Side-chain changes in a minibinder against a macadamia MATH domain protein

The target is the MATH domain and coiled-coil domain-containing protein At3g58410-like from Macadamia integrifolia.

Target sequence, possibly a single domain: MTAGAISCNHIWKIEKFSELVKEFHSSEVFTAGDHKWRVNIWPKGNREEKGKSLSLFLELNDLTTLLPGRGVYVEAQLRVVDQVNGKHVERKFTVWFNDSIKTWGWGNFLSLNSLINQSKGYLVKDVCIIEAHLQLIGAIEKLGQKLE

Starting binder sequence: SRKERLKREMRRLLRKLKGSMFVRQLGEGLVDDAPPDSVVEPLLKAAKEELKAEKSPKTKAIGRQLIDVAAEYVDDPEKAKAFKRVLKEVAAQ

Modelled complex:
């Protein structure tokens, strides 16, 4: 494996969305590069966004602690799919994940008013589709030897 | 609004900032209202250590200015105090 960009597109199809009763839910863990990841969703909002927005976060879910000073530099996009018109809600970020910074995203990812508006296509037959596209920009070896 | 003015100032400082990975991530995150509360303090701590190690006086000054604006931007008084503490800790180099 070369020390370079690694990409992954993970699709999370959430069926029976209205039946989600827990405050937050997690996708299956997926692998990108040598790391484990998952997406976390708050269907009715996290913290100050409770009752206002769907919250959506990407989490570095490695079971082992990264060595001090090591991490992964990630360009990522989280998406709630518009299944009808193709006008997805997308938010992009480029961030360093490490031992202390394991999650990034938006508490106000998509307003609940927009989410439940049937004409917008985010819920079709009670299905919500989430996509996470990740591109790991920095290899572990490069990050451990300082970025130029 | 006051918040939009502070975001505009943070964007200006971010354009001048060279390197400073964690300071940049903190500033860009705040401008986008993206970082979850749980990572703000760890990220601030990482940015602090990065600034303490910064050898360029210009980059250090810009990073400190960014944290100063961010301290005014955050609504939580406890977070604002943490940002101001960082300014004190890196002011003398």
């Amino acid at each position: 494996m070369t020390a370079g960009a690694i990409s992954c597109n993970h699709i999370w199809k959430i069926e029976k969305f209205s039946e989600l009763v827990k405050e937050f839910h997690s996708s299956e863990v997926f692998t990108a590069g040598d790391h484990k990841w998952r997406v976390n969703i708050w269907p009715k909002g996290n913290r100050e966004e409770k009752g206002k927005s769907l919250s959506l976060f990407l989490e570095l879910n490695d079971l082992t602690t990264l060595l001090p000073g090591r991490g992964v530099y990630v360009e990522a996009q989280l998406r709630v799919v518009d299944q009808v018109n193709g006008k997805h809600v997308e938010r992009k970020f480029t961030v360093w994940f490490n031992d202390s910074i394991k999650t990034w995203g938006w508490g106000n990812f998509l307003s609940l008013n927009s989410l439940i508006n049937q004409s917008k296509g985010y819920l079709v037959k009670d299905v919500c589709i989430i996509e996470a596209h990740l591109q790991l920009i920095g290899a572990i070896e490069k990050l451990g030897q300082k970025l130029e | 609004s006051r918040k939009e003015r502070l975001k505009r100032e943070m964007r200006r400082l971010l354009r001048k900032l060279k390197g400073s990975m964690f300071v940049r991530q903190l500033g860009e995150g705040l401008v986008d209202d993206a970082p979850p509360d749980s990572v703000v303090e760890p990220l601030l701590k990482a940015a602090k250590e990065e600034l303490k190690a910064e050898k360029s006086p210009k980059t250090k000054a810009i990073g400190r200015q960014l944290i100063d604006v961010a301290a005014e931007y955050v609504d939580d008084p406890e977070k604002a105090k943490a940002f101001k503490r960082v300014l004190k800790e890196v002011a003398a180099q």

All structures and binding outcomes here are computed predictions, not measurements.

Step 1. After D32M and P42F, the binder is predicted to hold the target far more loosely than the starting design, which stays the reference (the best design so far). Originally, binder D32 makes a backbone hydrogen bond to target W106, and binder P42 rests against target S100. The variant has no reliable pose. Phenylalanine may be too bulky beside that target loop, but either change could be responsible.

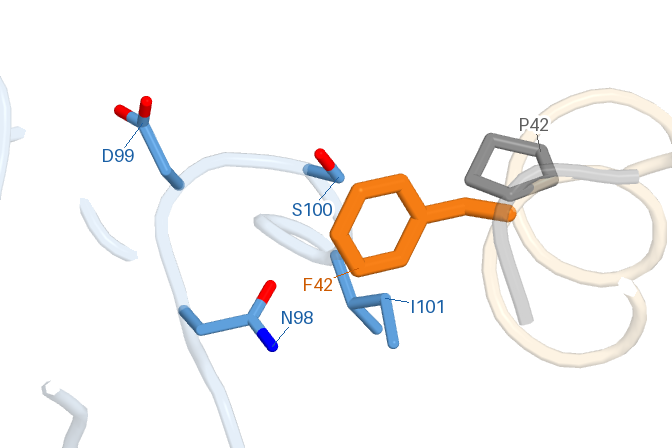
P42F laid onto the earlier pose near target S100 and I101, with the old side chain gray, the new one orange and target residues blue. Throughout, dashed lines are the polar contacts of just the one model drawn; the text goes by what most predictions agree on, which may be fewer bonds.

Step 2. With D33G in place, the binder is expected to bind more loosely. Binder D33, in the loop after helix 2, only grazes target W106, yet the glycine variant cannot be placed with confidence. Glycine may make the loop more mobile, though so faint a contact explains little. The change is dropped.

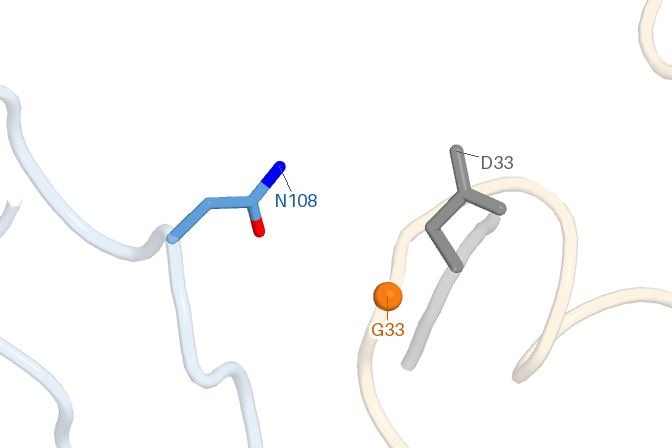
D33G on the binder, shown with target N108.

Step 3. On this prediction, M21I would make binding stronger. Binder position 21, in helix 2, lies against target W96 with either side chain. Isoleucine is hydrophobic like methionine but branched and less flexible, so it may offer the tryptophan ring a better-defined surface. The M21I design becomes the reference.

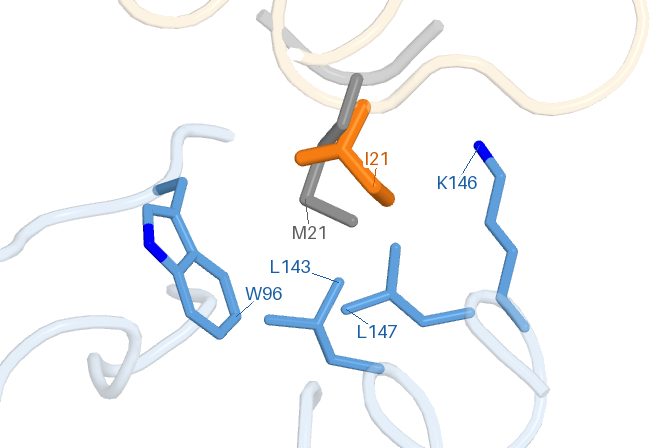
M21I with target W96, L143, K146 and L147.

Step 4. After I21V, the modelled binder holds the target more loosely than the reference does. Binder I21 packs against target W96, whereas valine meets target L143 instead. Valine keeps the branching but is a carbon shorter, which suggests that reaching the tryptophan matters. I21 stays.

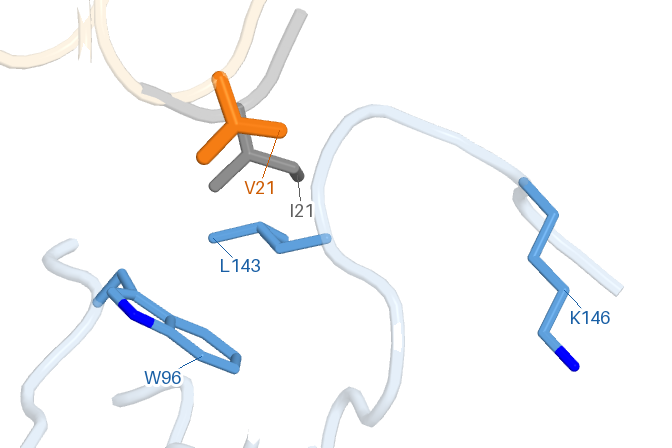
I21V with target W96, L143 and K146.

Step 5. Once P36Y is introduced, the binder is predicted to bind far more loosely. In the reference, this binder loop proline sits against F57 and T103 on the target's strands; with tyrosine, no dependable pose emerges. The large ring may not fit, or the loop may need proline's restraint on its backbone. P36 is kept.

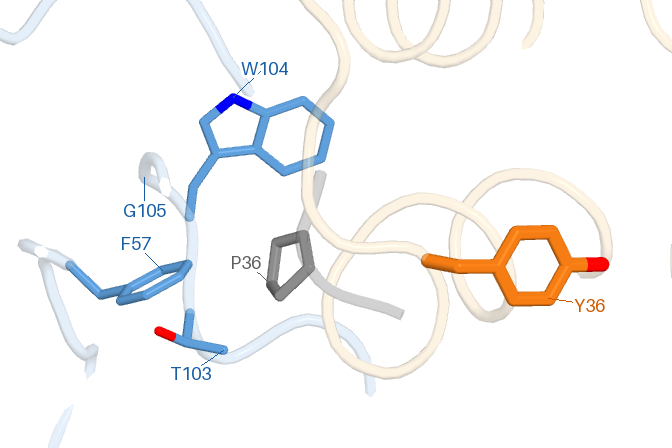
P36Y laid onto the earlier pose, with target F57, T103, W104 and G105.

Step 6. By this prediction, D33G, now made on the design carrying I21, would leave binding about the same. Binder D33 brushes target W106, and the glycine lies just as lightly along target G105 to N108. The aspartate seems to add little here, and the contacts do not explain why its removal costs more in step 2. The reference keeps D33.

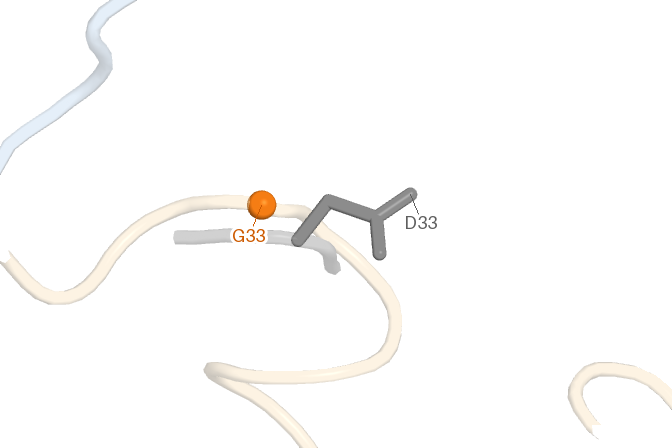
D33G on the binder, with no target residue near enough to be drawn.

Step 7. After I21E, the binder's predicted hold on the target is far looser than the reference's. Binder I21 lies on target W96, while the glutamate variant finds no convincing placement. A carboxylate is costly to remove from water and probably makes a poor partner for the tryptophan's face. The change is discarded.

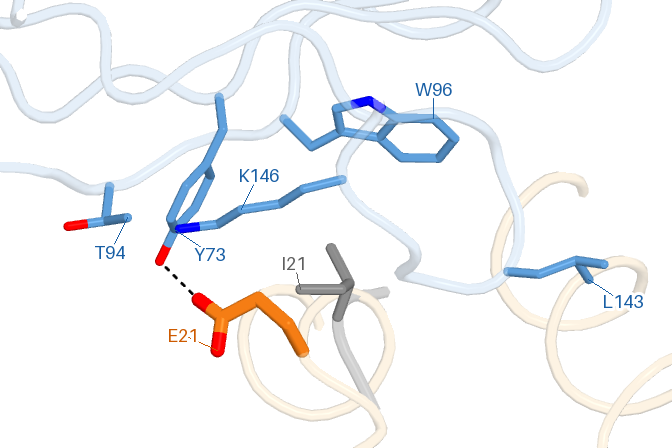
I21E with target Y73, T94, W96, L143 and K146.

Step 8. With I21W in place, the binder is expected to bind far more loosely. The packing of binder I21 against target W96 gives way to an uncertain pose. Hydrophobic character alone appears insufficient: tryptophan may be too large for this spot, just as valine seems too small. The reference retains I21.

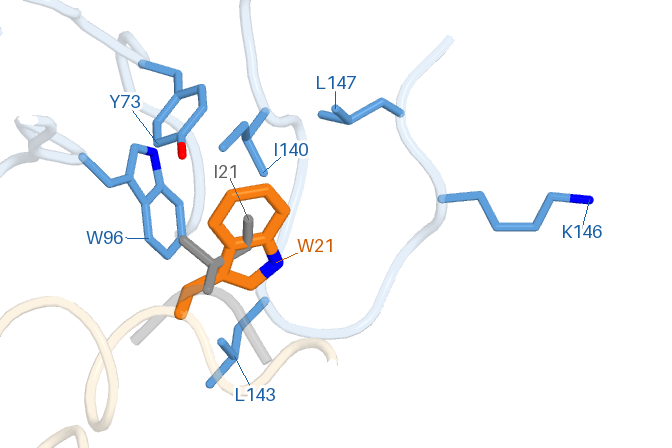
I21W among target residues including Y73, W96, I140 and L143.

Step 9. On this prediction, I21R and P42F together would make binding much weaker. In the reference, binder I21 contacts target W96 and binder P42 contacts target S100; the variant cannot be positioned reliably. A long, charged arginine may suit position 21 poorly, but P42F also appears in step 1 and is never tested alone, so the blame cannot be divided. Neither is kept.

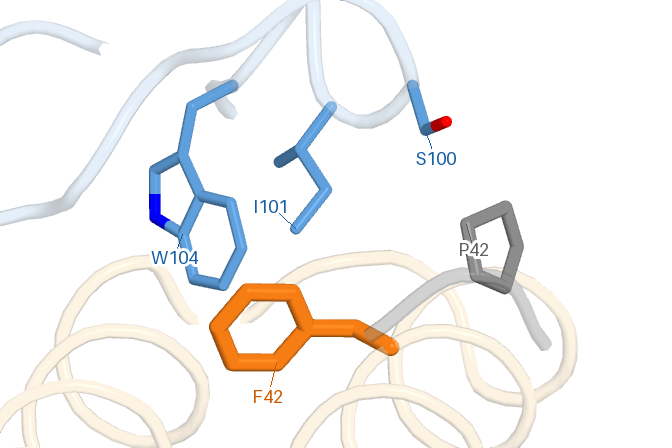
P42F laid onto the earlier pose, with target S100, I101 and W104.

Step 10. After L43E, the binder is computed to hold the target far more loosely than the reference does. Binder L43, in helix 3, nestles against target I101 and W104, and the variant has no trustworthy pose. Glutamate would bring a charge onto this nonpolar patch, a likely reason for the loss. L43 stays.

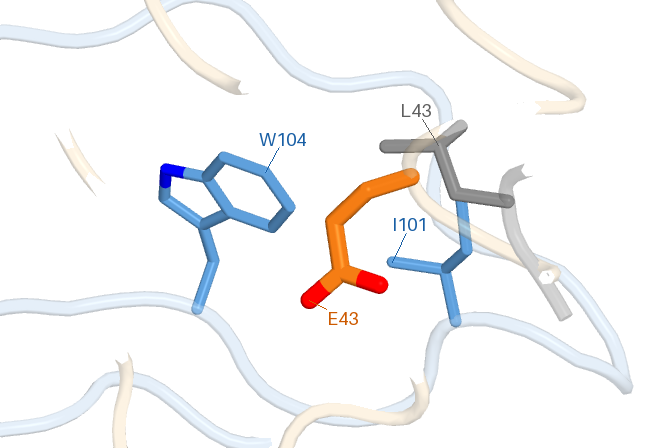
L43E with target I101 and W104.

Step 11. Once F22Q and P36A are introduced, the binder is predicted to bind far more loosely. Beforehand, binder F22 in helix 2 leans on target W96, and binder P36 on target F57 and T103. Afterwards, the binder's placement is uncertain. Glutamine trades an aromatic ring for a polar amide, and alanine gives up proline's rigidity; either or both could matter. Both are dropped.

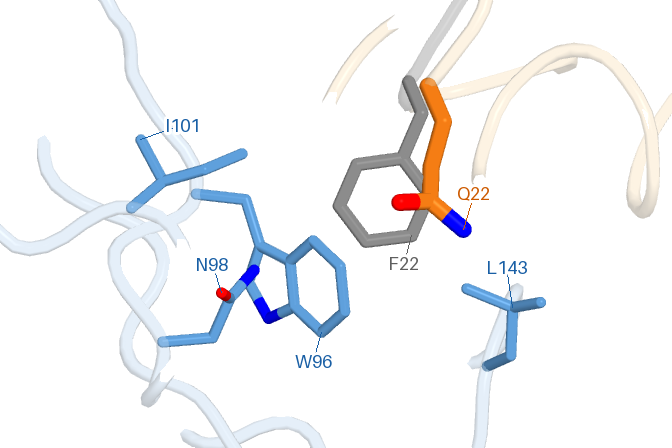
F22Q with target W96, N98, I101 and L143.

Step 12. As modelled, G29A would make binding much weaker. Binder G29, in helix 2, makes only glancing contact with target W104, but adding a methyl group leaves no reliable pose. The helix may pass so close to the tryptophan that there is no room for a side chain. G29 is retained.

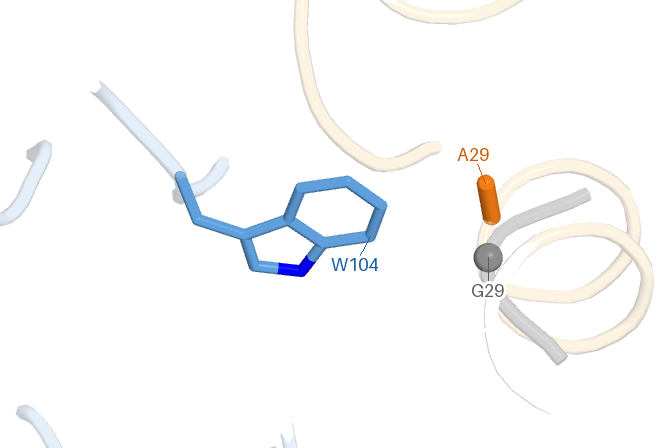
G29A on the binder, shown with target W104.

Step 13. After P36M, the binder is expected to hold the target far more loosely than the reference does. Binder P36 fits against target F57 and T103, whereas the methionine variant settles into no clear arrangement. Since flexible methionine and aromatic tyrosine both fare badly, proline's compact ring or its backbone constraint probably matters more than hydrophobicity. The reference is unchanged.

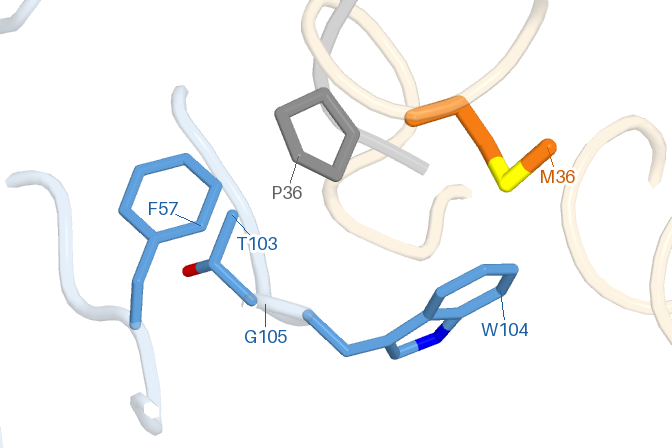
P36M laid onto the earlier pose, with target F57, T103, W104 and G105.

Step 14. With P35S and E54A in place, the binder is predicted to bind far more tightly. Binder loop residue P35 packs against target W104, while serine forms a backbone-to-backbone hydrogen bond with target G105. Unlike proline, serine has a backbone NH and more freedom to turn, which may let the loop pair with the target strand. Binder position 54, in another loop, has no lasting target contact before or after.

The pose also shifts. Binder P36 leaves target F57 and T103 for W104. Binder D37 loses its salt bridge with target R47, but gains packing against target W42 and a backbone hydrogen bond to target N46. The new contacts cluster around binder position 35, though no variant separates the two changes. Both enter the new reference.

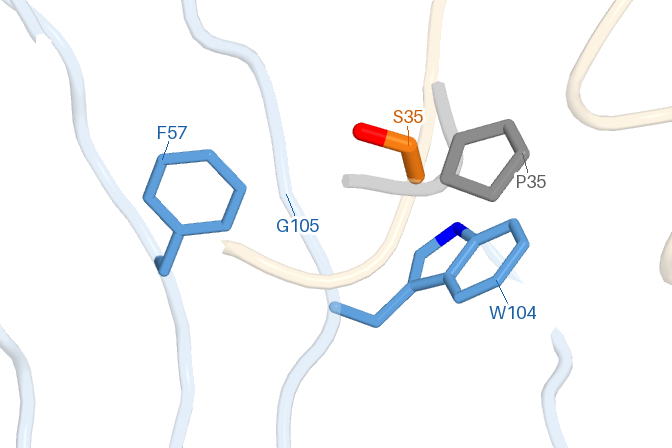
P35S with target F57, W104 and G105.

Step 15. On this prediction, S35Q would make binding much weaker. Binder position 35 keeps its backbone hydrogen bond with target G105, so the contacts do not account for the loss. The longer glutamine may be harder to accommodate where the two backbones meet. S35 stays.

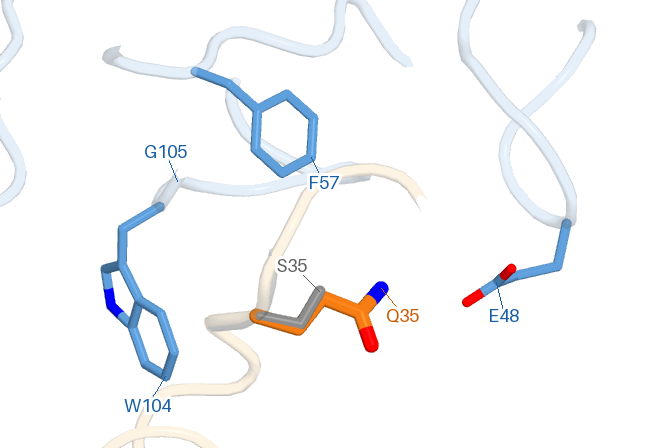
S35Q with target E48, F57, W104 and G105.

Step 16. After K79M, the modelled binder holds the target far more loosely than the reference does. Binder position 79, in helix 5, has no persistent target contact with either residue, yet the pose moves. The backbone bond with target G105 passes from binder S35 to A34, binder S35 meets target W104, and binder P36 meets target F57. Binder D37 loses its contacts with target W42 and N46. The effect appears indirect, and its origin is unclear. K79 is kept.

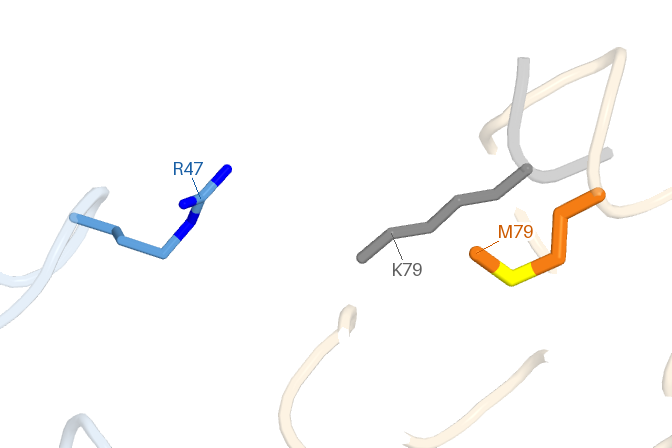
K79M on the binder, shown with target R47.

Step 17. Once V39N is introduced, the binder is predicted to bind more tightly. Binder loop residue V39 lies against target I101 and W104 in the starting design, but in the reference it only skims target R47, as does asparagine. A polar amide may suit the arginine's surroundings better, although the contacts show no clear cause. This variant becomes the reference.

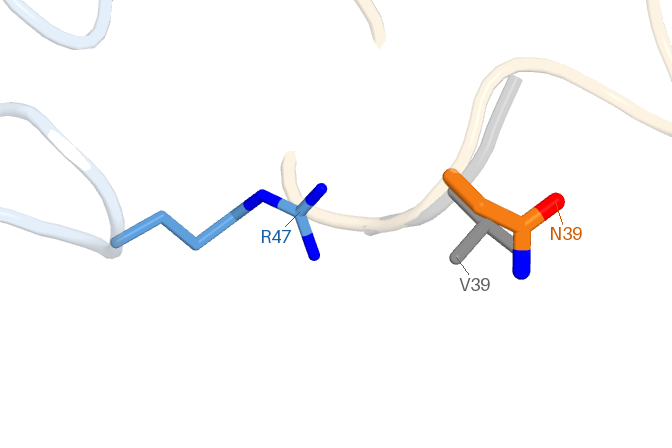
V39N on the binder, shown with target R47.

The best design overall carries M21I, P35S, V39N and E54A, and is predicted to bind far more tightly than the starting design.

Final binder sequence: SRKERLKREMRRLLRKLKGSIFVRQLGEGLVDDASPDSNVEPLLKAAKEELKAAKSPKTKAIGRQLIDVAAEYVDDPEKAKAFKRVLKEVAAQ

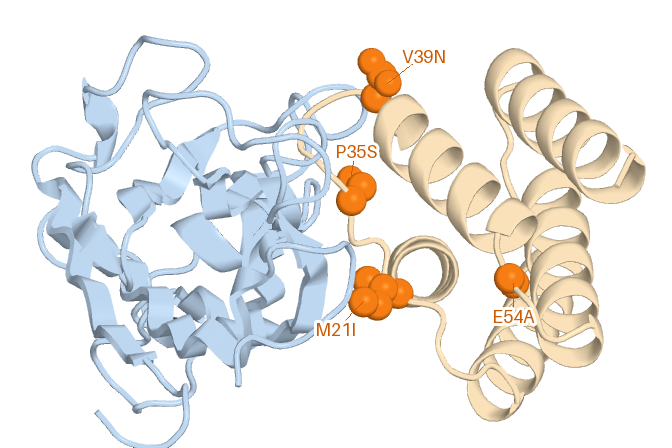
The whole final complex, with the target pale blue, the binder pale orange and side chains that differ from the start as orange spheres.

The predictions favor a binder that covers target W96, I101 and W104 with well-fitted nonpolar side chains. At binder position 21, isoleucine does best against target W96, ahead of methionine, smaller valine, bulky tryptophan and charged glutamate. Binder F22 covers target W96 and I101, and binder L43 covers target I101 and W104, where glutamate is disfavored. Binder Q25, never varied, lies against target V95 and W104 and hydrogen bonds to the backbone of target W96. Glycine is preferred to alanine at binder position 29.

They also favor a binder loop that follows the target strand from T103 to W106. Binder D32 makes a backbone hydrogen bond to target W106, binder A34 and P36 rest on target W104, and a small serine at binder position 35 pairs with the backbone of target G105. In the final design, binder D37 packs against target W42, F57 and T103 and hydrogen bonds to target N46 and T103. Polar asparagine is preferred to valine at binder position 39. The predictions argue against glutamine at binder position 35, larger replacements for binder P36 and methionine in place of binder K79. Phenylalanine at binder position 42, beside target S100, is suspect, though it is only seen alongside other changes.